# Nanobody substitutions against a fungal thioesterase domain-containing protein

Target, a fungal thioesterase domain-containing protein: MPRLVFLVQNRLGSVHGGLLATVVDMGGSLALASKGLFATGVSTDINISYISGAKQNEIISVDARCDKLGKTLAFTSVEMTCNGKLVALGRHNKFVAQAYSHPENEIGKK

Starting nanobody (VHH): QVQLAESGGGLVQAGGSLRLSCAASGRTYQTLKMGWFRQAPGKERDFVAGIIVSNGGTYYADSVKGRFTITRDNYKNTLYLQMDSLKPEDTAVYYCKGIYLDQERLKLLYVWGQGTLVTVSS

Computed backbone of the complex, before any changes:
Amino acid sequence: MPRLVFLVQNRLGSVHGGLLATVVDMGGSLALASKGLFATGVSTDINISYISGAKQNEIISVDARCDKLGKTLAFTSVEMTCNGKLVALGRHNKFVAQAYSHPENEIGKK
Amino acid sequence: QVQLAESGGGLVQAGGSLRLSCAASGRTYQTLKMGWFRQAPGKERDFVAGIIVSNGGTYYADSVKGRFTITRDNYKNTLYLQMDSLKPEDTAVYYCKGIYLDQERLKLLYVWGQGTLVTVSS
Repeated sequence: MPRLVFLVQNRLGSVHGGLLATVVDMGGSLALASKGLFATGVSTDINISYISGAKQNEIISVDARCDKLGKTLAFTSVEMTCNGKLVALGRHNKFVAQAYSHPENEIGKK
Repeated sequence: QVQLAESGGGLVQAGGSLRLSCAASGRTYQTLKMGWFRQAPGKERDFVAGIIVSNGGTYYADSVKGRFTITRDNYKNTLYLQMDSLKPEDTAVYYCKGIYLDQERLKLLYVWGQGTLVTVSS
């Protein structure tokens, strides 16, 4: 299963861009973990579309998936929802060539 | 912090079975993913089996597919590895690993157990 879903509580008034950026960044790392590559690597691109807000203390569901895992580059997507409504969409691309040597990998070294 | 403790290792003859357990204790965090790794003497630590908690998806190293089964009891917060048809090459220290979310800090926590020895004699 190449996807991870997890929950984040919004503890601030309205959802702010810093929270969503952190979730997209973390989501890329988790998406790679879902493919068995330990979450290391350098971000090459993070793009966030802010769709709607969420209220303080609401739970945001985060769906992180790896769209492609190559030898050098990985491409991930992050979808954030609250009460069934879209809050944000993220793209997080990473340079992963050096990550394949990590001893905690679930996949073979390349 | 979360602590992981493995148990169930021991000496077994080839063709036999063992069931490993990994109990989580300490502060409760959202569990994202868990798995088993092993390290034979003089070798690197290798992946064995994993489970994604959100959907229950399981996956295995090719060397153990069909022989090993990973399961998790969400209520007891315990991970299991059922090992059947054991071979001498399965001899290793088996480690439990967990990936957790500290929701308050938005921080990932990577936690390892101390390991349990499995010896498979011919």

Numbering is sequential along each chain, rather than by an antibody scheme. All structures and outcomes here are computed predictions, and none has been checked by experiment.

The site combines a target strand (V5, F6, L7, V8), helical residues (L19, T22, M26, L30, A33, S34) and loop residue F38. The starting nanobody covers this largely hydrophobic surface with its three CDR loops and also makes salt bridges to target E104 and E106.

Substitutions are always in the binder. Each variant is compared with the template, the best design so far.

## 1. I52S and I99M

With I52S in CDR2 and I99M in CDR3, predicted affinity falls sharply. In the template, I52 rests against target S34, and I99 only grazes target L30 and A33. The variant cannot be placed reliably, so its contacts are unknown. Serine gives up hydrophobic bulk and methionine adds flexibility; either could be responsible.

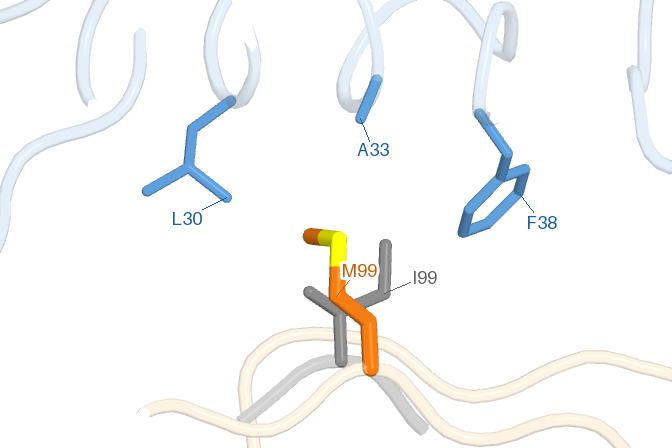
I99M near target L30, A33 and F38, with the old side chain gray, the new one orange and target residues blue. Only one of the repeated predictions is pictured each time, with dashes for its possible hydrogen bonds; only those that persist from model to model count as bonds in the text.

## 2. I52H and Q103I

Pairing I52H with Q103I in CDR3 is strongly disfavored by the calculation. Histidine puts a polar ring where I52 meets target S34, while isoleucine removes the amide of Q103, at the margin of target L7 and V8. No dependable binding geometry emerges, and the two effects cannot be separated.

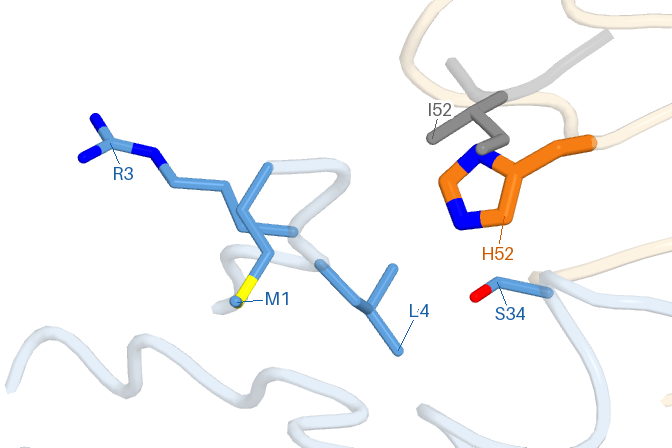
I52H with target M1, R3, L4 and S34.

## 3. S54V

The CDR2 substitution S54V underperforms in silico. S54 lies against target V5 and hydrogen-bonds to its backbone. Valine has no hydroxyl, which may be costly in this template, though the variant's position is too uncertain to confirm that.

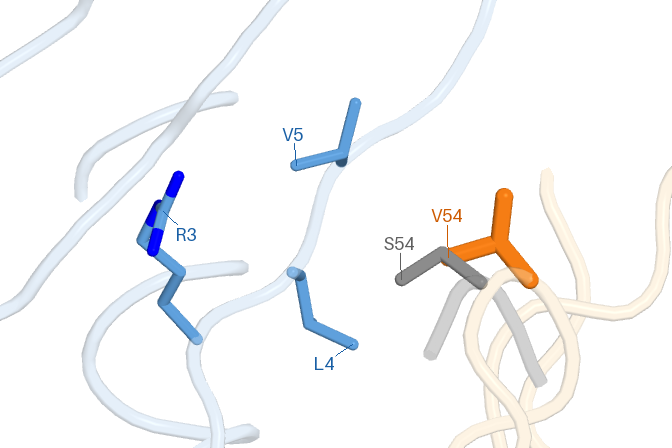
S54V beside target R3, L4 and V5.

## 4. K97N and Y110F

Predicted affinity falls steeply with K97N and Y110F, both in CDR3. K97 forms a salt bridge with target E104, and Y110 leans on target F38. Phenylalanine keeps the ring, whereas asparagine loses both charge and reach. That makes K97N the likelier cause, but the pair yields no trustworthy model of the complex.

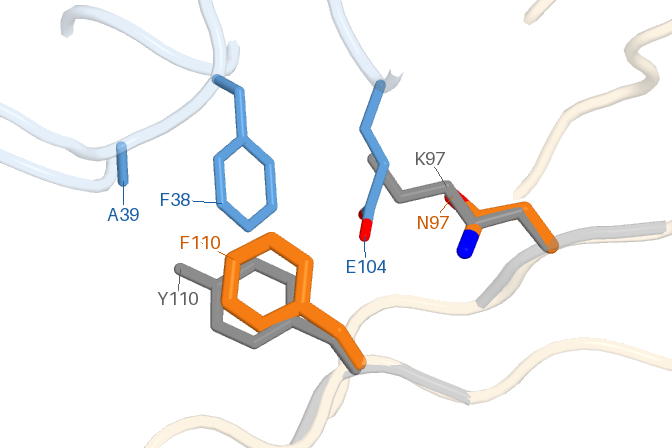
Y110F and K97N laid onto the template's pose, with target F38, A39 and E104.

## 5. K33Y

The calculation heavily disfavors K33Y in CDR1. K33 touches target A33, hydrogen-bonds to its backbone and pairs with target E106. Tyrosine's placement is unresolved; its broad, rigid ring may fit poorly where the slender lysine lies.

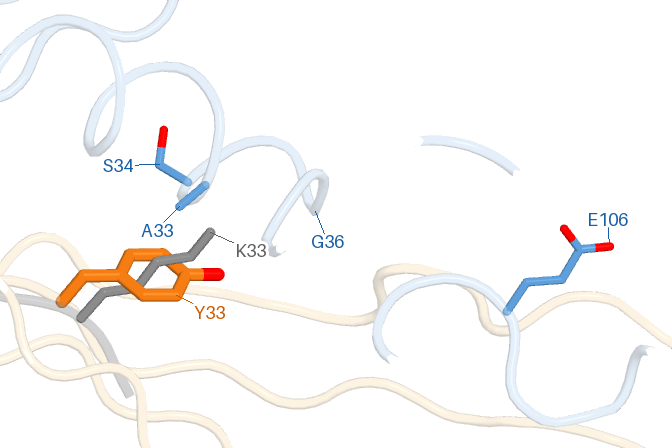
K33Y among target A33, S34, G36 and E106.

## 6. K97T

On its own, K97T underperforms by a wide margin in silico. Threonine is short and neutral, so it cannot reproduce the salt bridge to target E104. No reliable pose results, but this single change suggests that lysine's length, charge or both matter here.

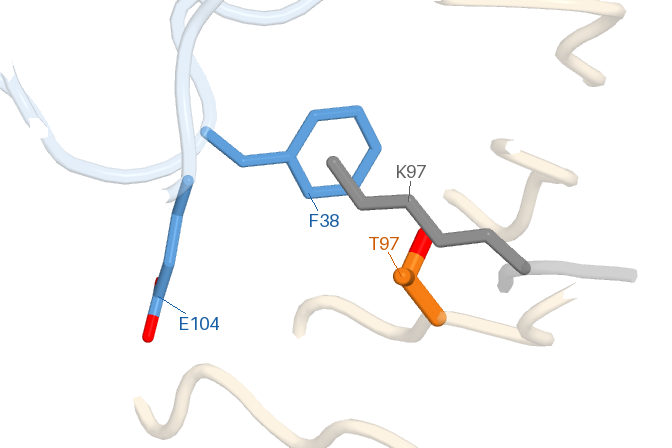
K97T with target F38 and E104.

## 7. K33I and L101F

Predicted affinity rises when K33I is combined with L101F in CDR3. I33 trades lysine's hydrogen bond and salt bridge for contact with target L4, A33, S34 and F38. F101 keeps leucine's partners, target F6 and M26, and also reaches V8.

Framework residues F37 and F47 now meet target F38, and binder E44 meets target P103. Meanwhile, binder L106 loses target V8 and T22, and Y110 loses target F38. Better hydrophobic coverage plausibly outweighs the lost polar bonds, though neither substitution can be credited alone. This variant becomes the template.

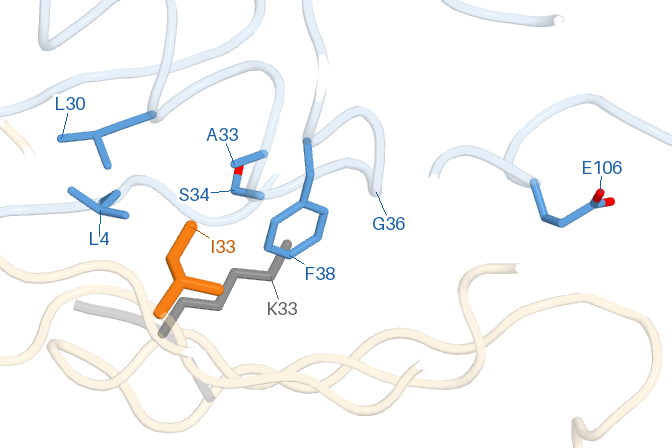
K33I with target L4, L30, A33, S34, G36, F38 and E106.

## 8. L32V and E104D

The combination of L32V in CDR1 and E104D in CDR3 outperforms the template in silico. V32 retains target F6 and L30 and adds L4. Binder E104 only skims target R11, whereas D104 forms a salt bridge with it. Both side chains are shorter, and either may fit its surroundings better. Both are carried forward.

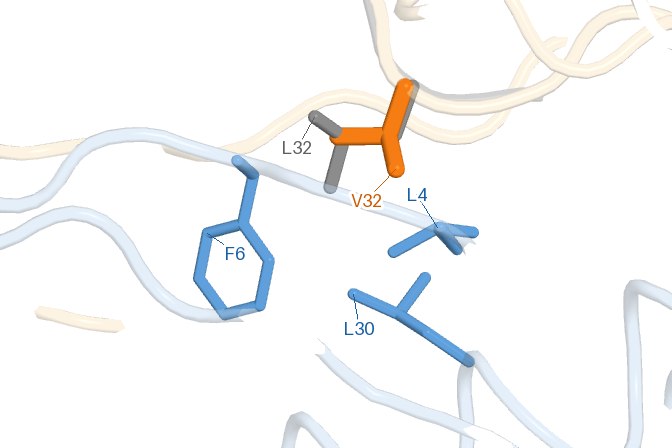
L32V against target L4, F6 and L30.

## 9. S54G and L106M

With S54G and the CDR3 substitution L106M, predicted affinity falls. Glycine loses serine's hydrogen bond to target V5 and scarcely reaches that residue. M106 extends leucine's contact with target L19 to V8 and T22. The wider contact does not rescue the pair, perhaps because glycine leaves CDR2 loosely held against the strand.

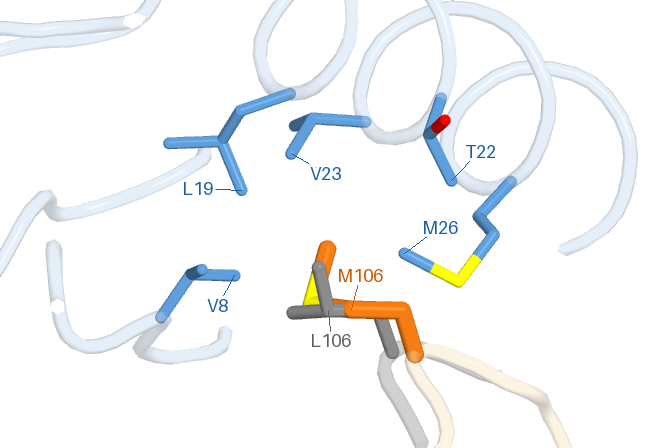
L106M with target V8, L19, T22, V23 and M26.

## 10. V32Y and F101I

Together, V32Y and F101I are strongly disfavored by the calculation. Y32 keeps target L4, F6 and L30 and adds a hydrogen bond to the backbone of V5. I101 retains target M26 but loses F6 and V8.

Binder Q30 also loses its contact and hydrogen bond with target L7, and I33 leaves target S34, although Y110 gains target F38 and A39. The missing ring at 101, crowding at 32, or both may loosen the hold on the strand.

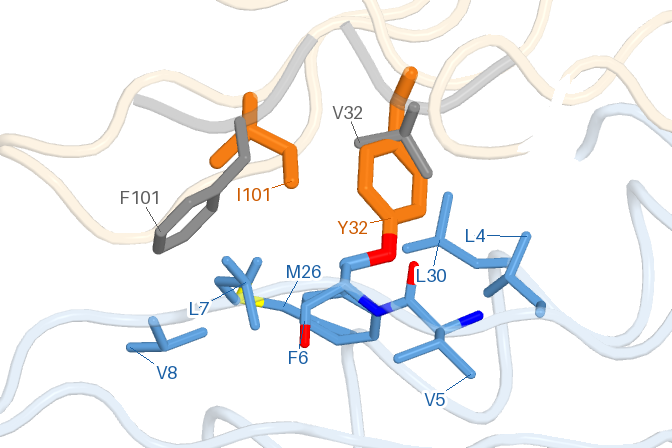
V32Y and F101I with target L4, V5, F6, L7, V8, M26 and L30.

## 11. I33E and L106M

A large fall in predicted affinity accompanies I33E with L106M. I33 sits among target L4, A33, S34 and F38, while binder L106 touches target L19. The variant has no well-defined pose. A carboxylate in that mostly nonpolar patch is the likelier problem, since M106 was compatible with a defined pose in variant 9.

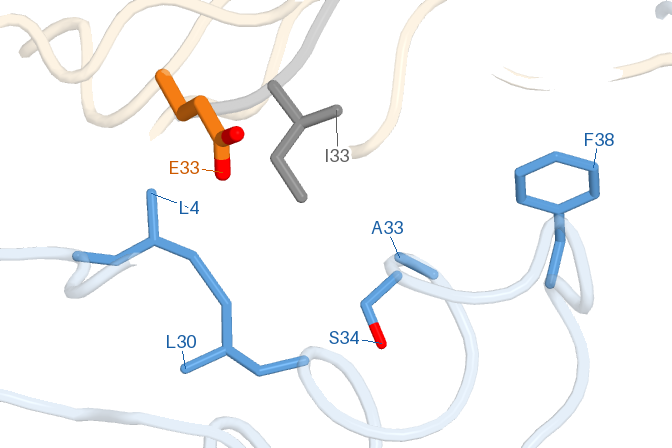
I33E amid target L4, L30, A33, S34 and F38.

## 12. S54V

Applied to the current template, S54V is favored by the calculation. Valine gives up serine's hydrogen bond to target V5 but lies along L4, V5 and L7. Binder N55 gains a hydrogen bond to the backbone of target L4, Y59 settles against target A33, and Y110 regains target F38. V32 and I33 release target L4, and Q30 no longer packs against target L7.

The same substitution underperformed in variant 3. The intervening changes may have positioned CDR2 so that valine can use the strand's hydrophobic surface. V54 joins the template.

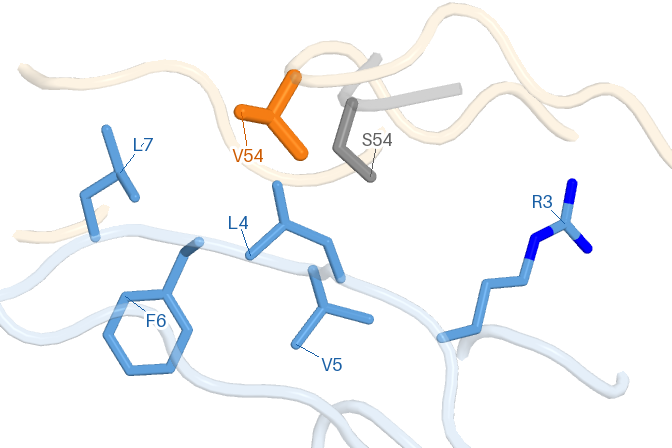
S54V along target R3, L4, V5, F6 and L7.

## 13. F101T

Predicted affinity falls sharply with F101T. The F101 ring spans target F6, V8 and M26, linking strand and helix. Threonine is probably too small and polar to do so, although the model cannot settle on a pose. This agrees with variant 10, where a smaller residue lost the strand contacts.

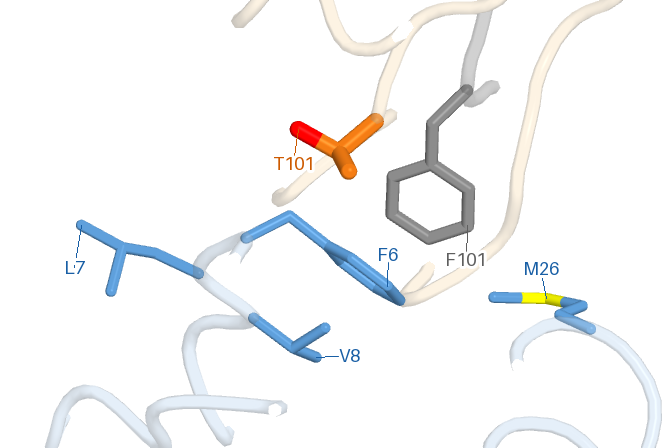
F101T with target F6, L7, V8 and M26.

## 14. Y59Q

In CDR2, Y59Q underperforms markedly in silico. In this template, Y59 lies against target A33 and S34 and hydrogen-bonds to the backbone of A33. Glutamine merely brushes target S34 and K35.

V54 and N55 lose target L4 and Y110 loses target F38, while Q30 regains target L7 and I33 gains target L4 and S34. Tyrosine appears to anchor the arrangement seen in variant 12.

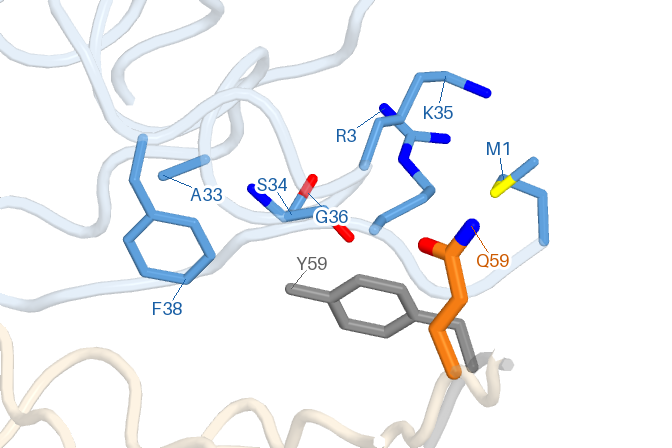
Y59Q with target M1, R3, A33, S34, K35, G36 and F38.

## 15. V32L

The reversion V32L is heavily disfavored by the calculation. Both residues contact target F6 and L30, so their direct partners do not explain the result.

Elsewhere, V54 loses target L4, Y59 loses packing against target A33, and N55's hydrogen bond moves from the backbone of target L4 to R3. I33 gains target L4 and I52 gains target S34. The longer leucine may displace the neighboring loop. Valine therefore matters in this template, though its share of the gain in variant 8 remains unknown.

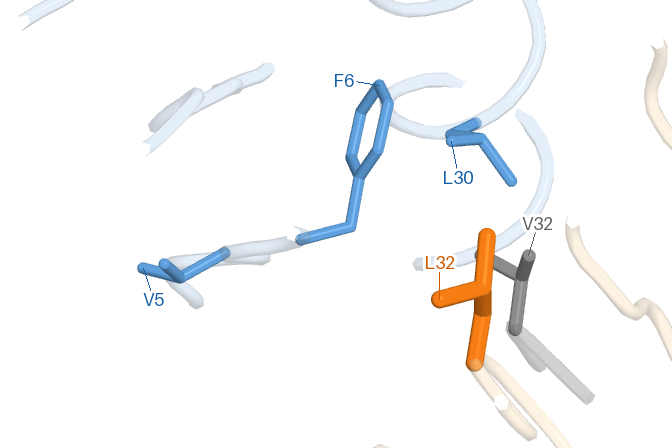
V32L beside target V5, F6 and L30.

## 16. I52V and Q103L

Combining I52V with Q103L makes predicted affinity fall steeply. In this template, I52 contacts target R3 and V5, while Q103 lies against target Q9 and R11 and hydrogen-bonds to the backbone of Q9. Valine shortens the first side chain, and leucine lacks the second's amide. With no credible pose, either loss could be the cause.

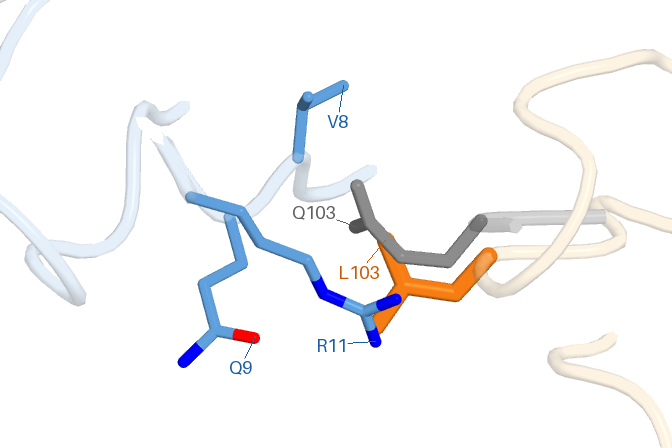
Q103L laid onto the template's pose, with target V8, Q9 and R11.

## 17. G35W and K97V

The variant carrying G35W in CDR1 and K97V underperforms badly in silico. G35 lies at the edge of target F38, and K97 now rests against that ring. Tryptophan may crowd the space, while valine lacks lysine's reach. The binding geometry is uncertain, so neither explanation is established.

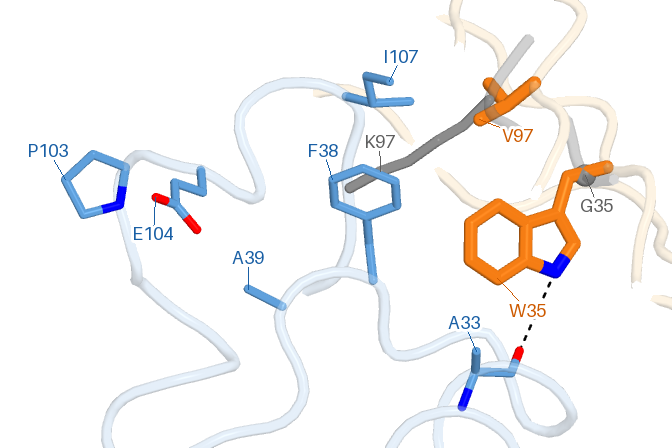
K97V and G35W with target A33, F38, A39, P103, E104 and I107.

## 18. Y59L and K107I

The calculation strongly disfavors Y59L with K107I in CDR3. L59 contacts target K35, giving up tyrosine's packing on target A33 and S34 and its hydrogen bond. Binder residue 107 remains marginal to target M26.

As in variant 14, V54 and N55 lose target L4 and Y110 loses target F38. Q30, I33 and I52 pick up target L7, L4 and P2, respectively. The repeated pattern points to the missing tyrosine, though K107I is not tested alone.

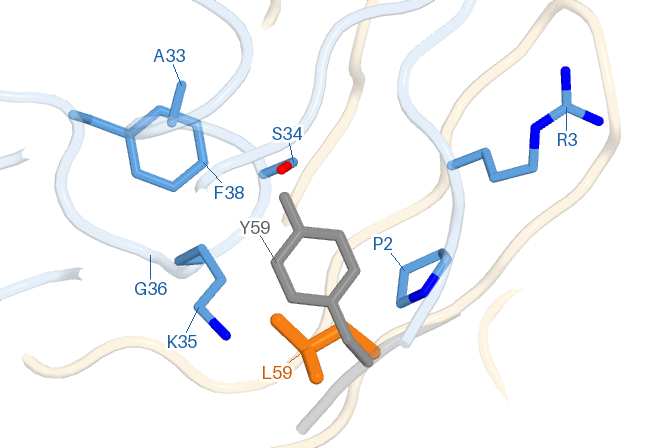
Y59L with target P2, R3, A33, S34, K35, G36 and F38.

## The best design

Variant 12 is the best overall, with L32V, K33I, S54V, L101F and E104D. Its predicted affinity is far higher than that of the starting nanobody, and its interface is modelled with confidence.

Final sequence: QVQLAESGGGLVQAGGSLRLSCAASGRTYQTVIMGWFRQAPGKERDFVAGIIVVNGGTYYADSVKGRFTITRDNYKNTLYLQMDSLKPEDTAVYYCKGIYFDQDRLKLLYVWGQGTLVTVSS

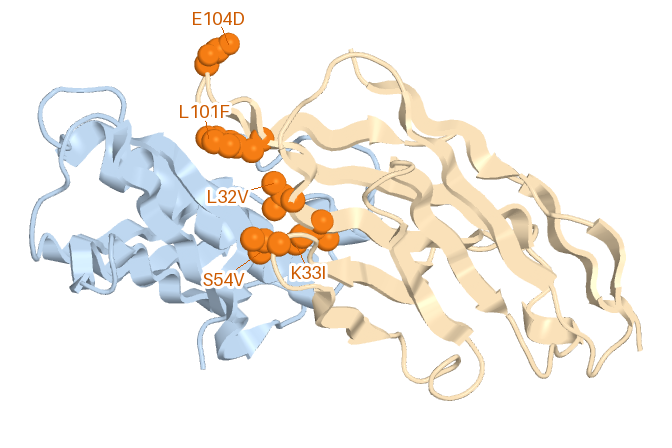
The final complex, with the target pale blue, the binder pale orange and side chains that differ from the start as orange spheres.

## What this target wants

The predictions favor a closely fitted hydrophobic center. An aromatic ring at binder 101 spans target F6, V8 and M26. Compact valine at 32 meets target F6 and L30, and isoleucine at 33 covers target L30, A33 and F38. Binder L106 and L108 cover target L19, M26 and L30, while F37, F47, K97, I99 and Y110 surround target F38.

Around this center, the favored design hydrogen-bonds to the target backbone: binder Q30 to L7, N55 to L4, Y59 to A33 and Q103 to Q9. Binder D104 pairs with target R11. Valine at 54 suits the target strand, but is favored only in the later template.

The calculations argue against a small residue at binder 101, a larger one at 32 in the final context, tyrosine at 33, a shortened side chain at 97 and loss of the tyrosine at 59. Glutamate at 33 and replacements of I52 or Q103 also fare poorly, though only as parts of pairs. An added contact or hydrogen bond does not ensure higher predicted affinity when the rest of the interface loosens.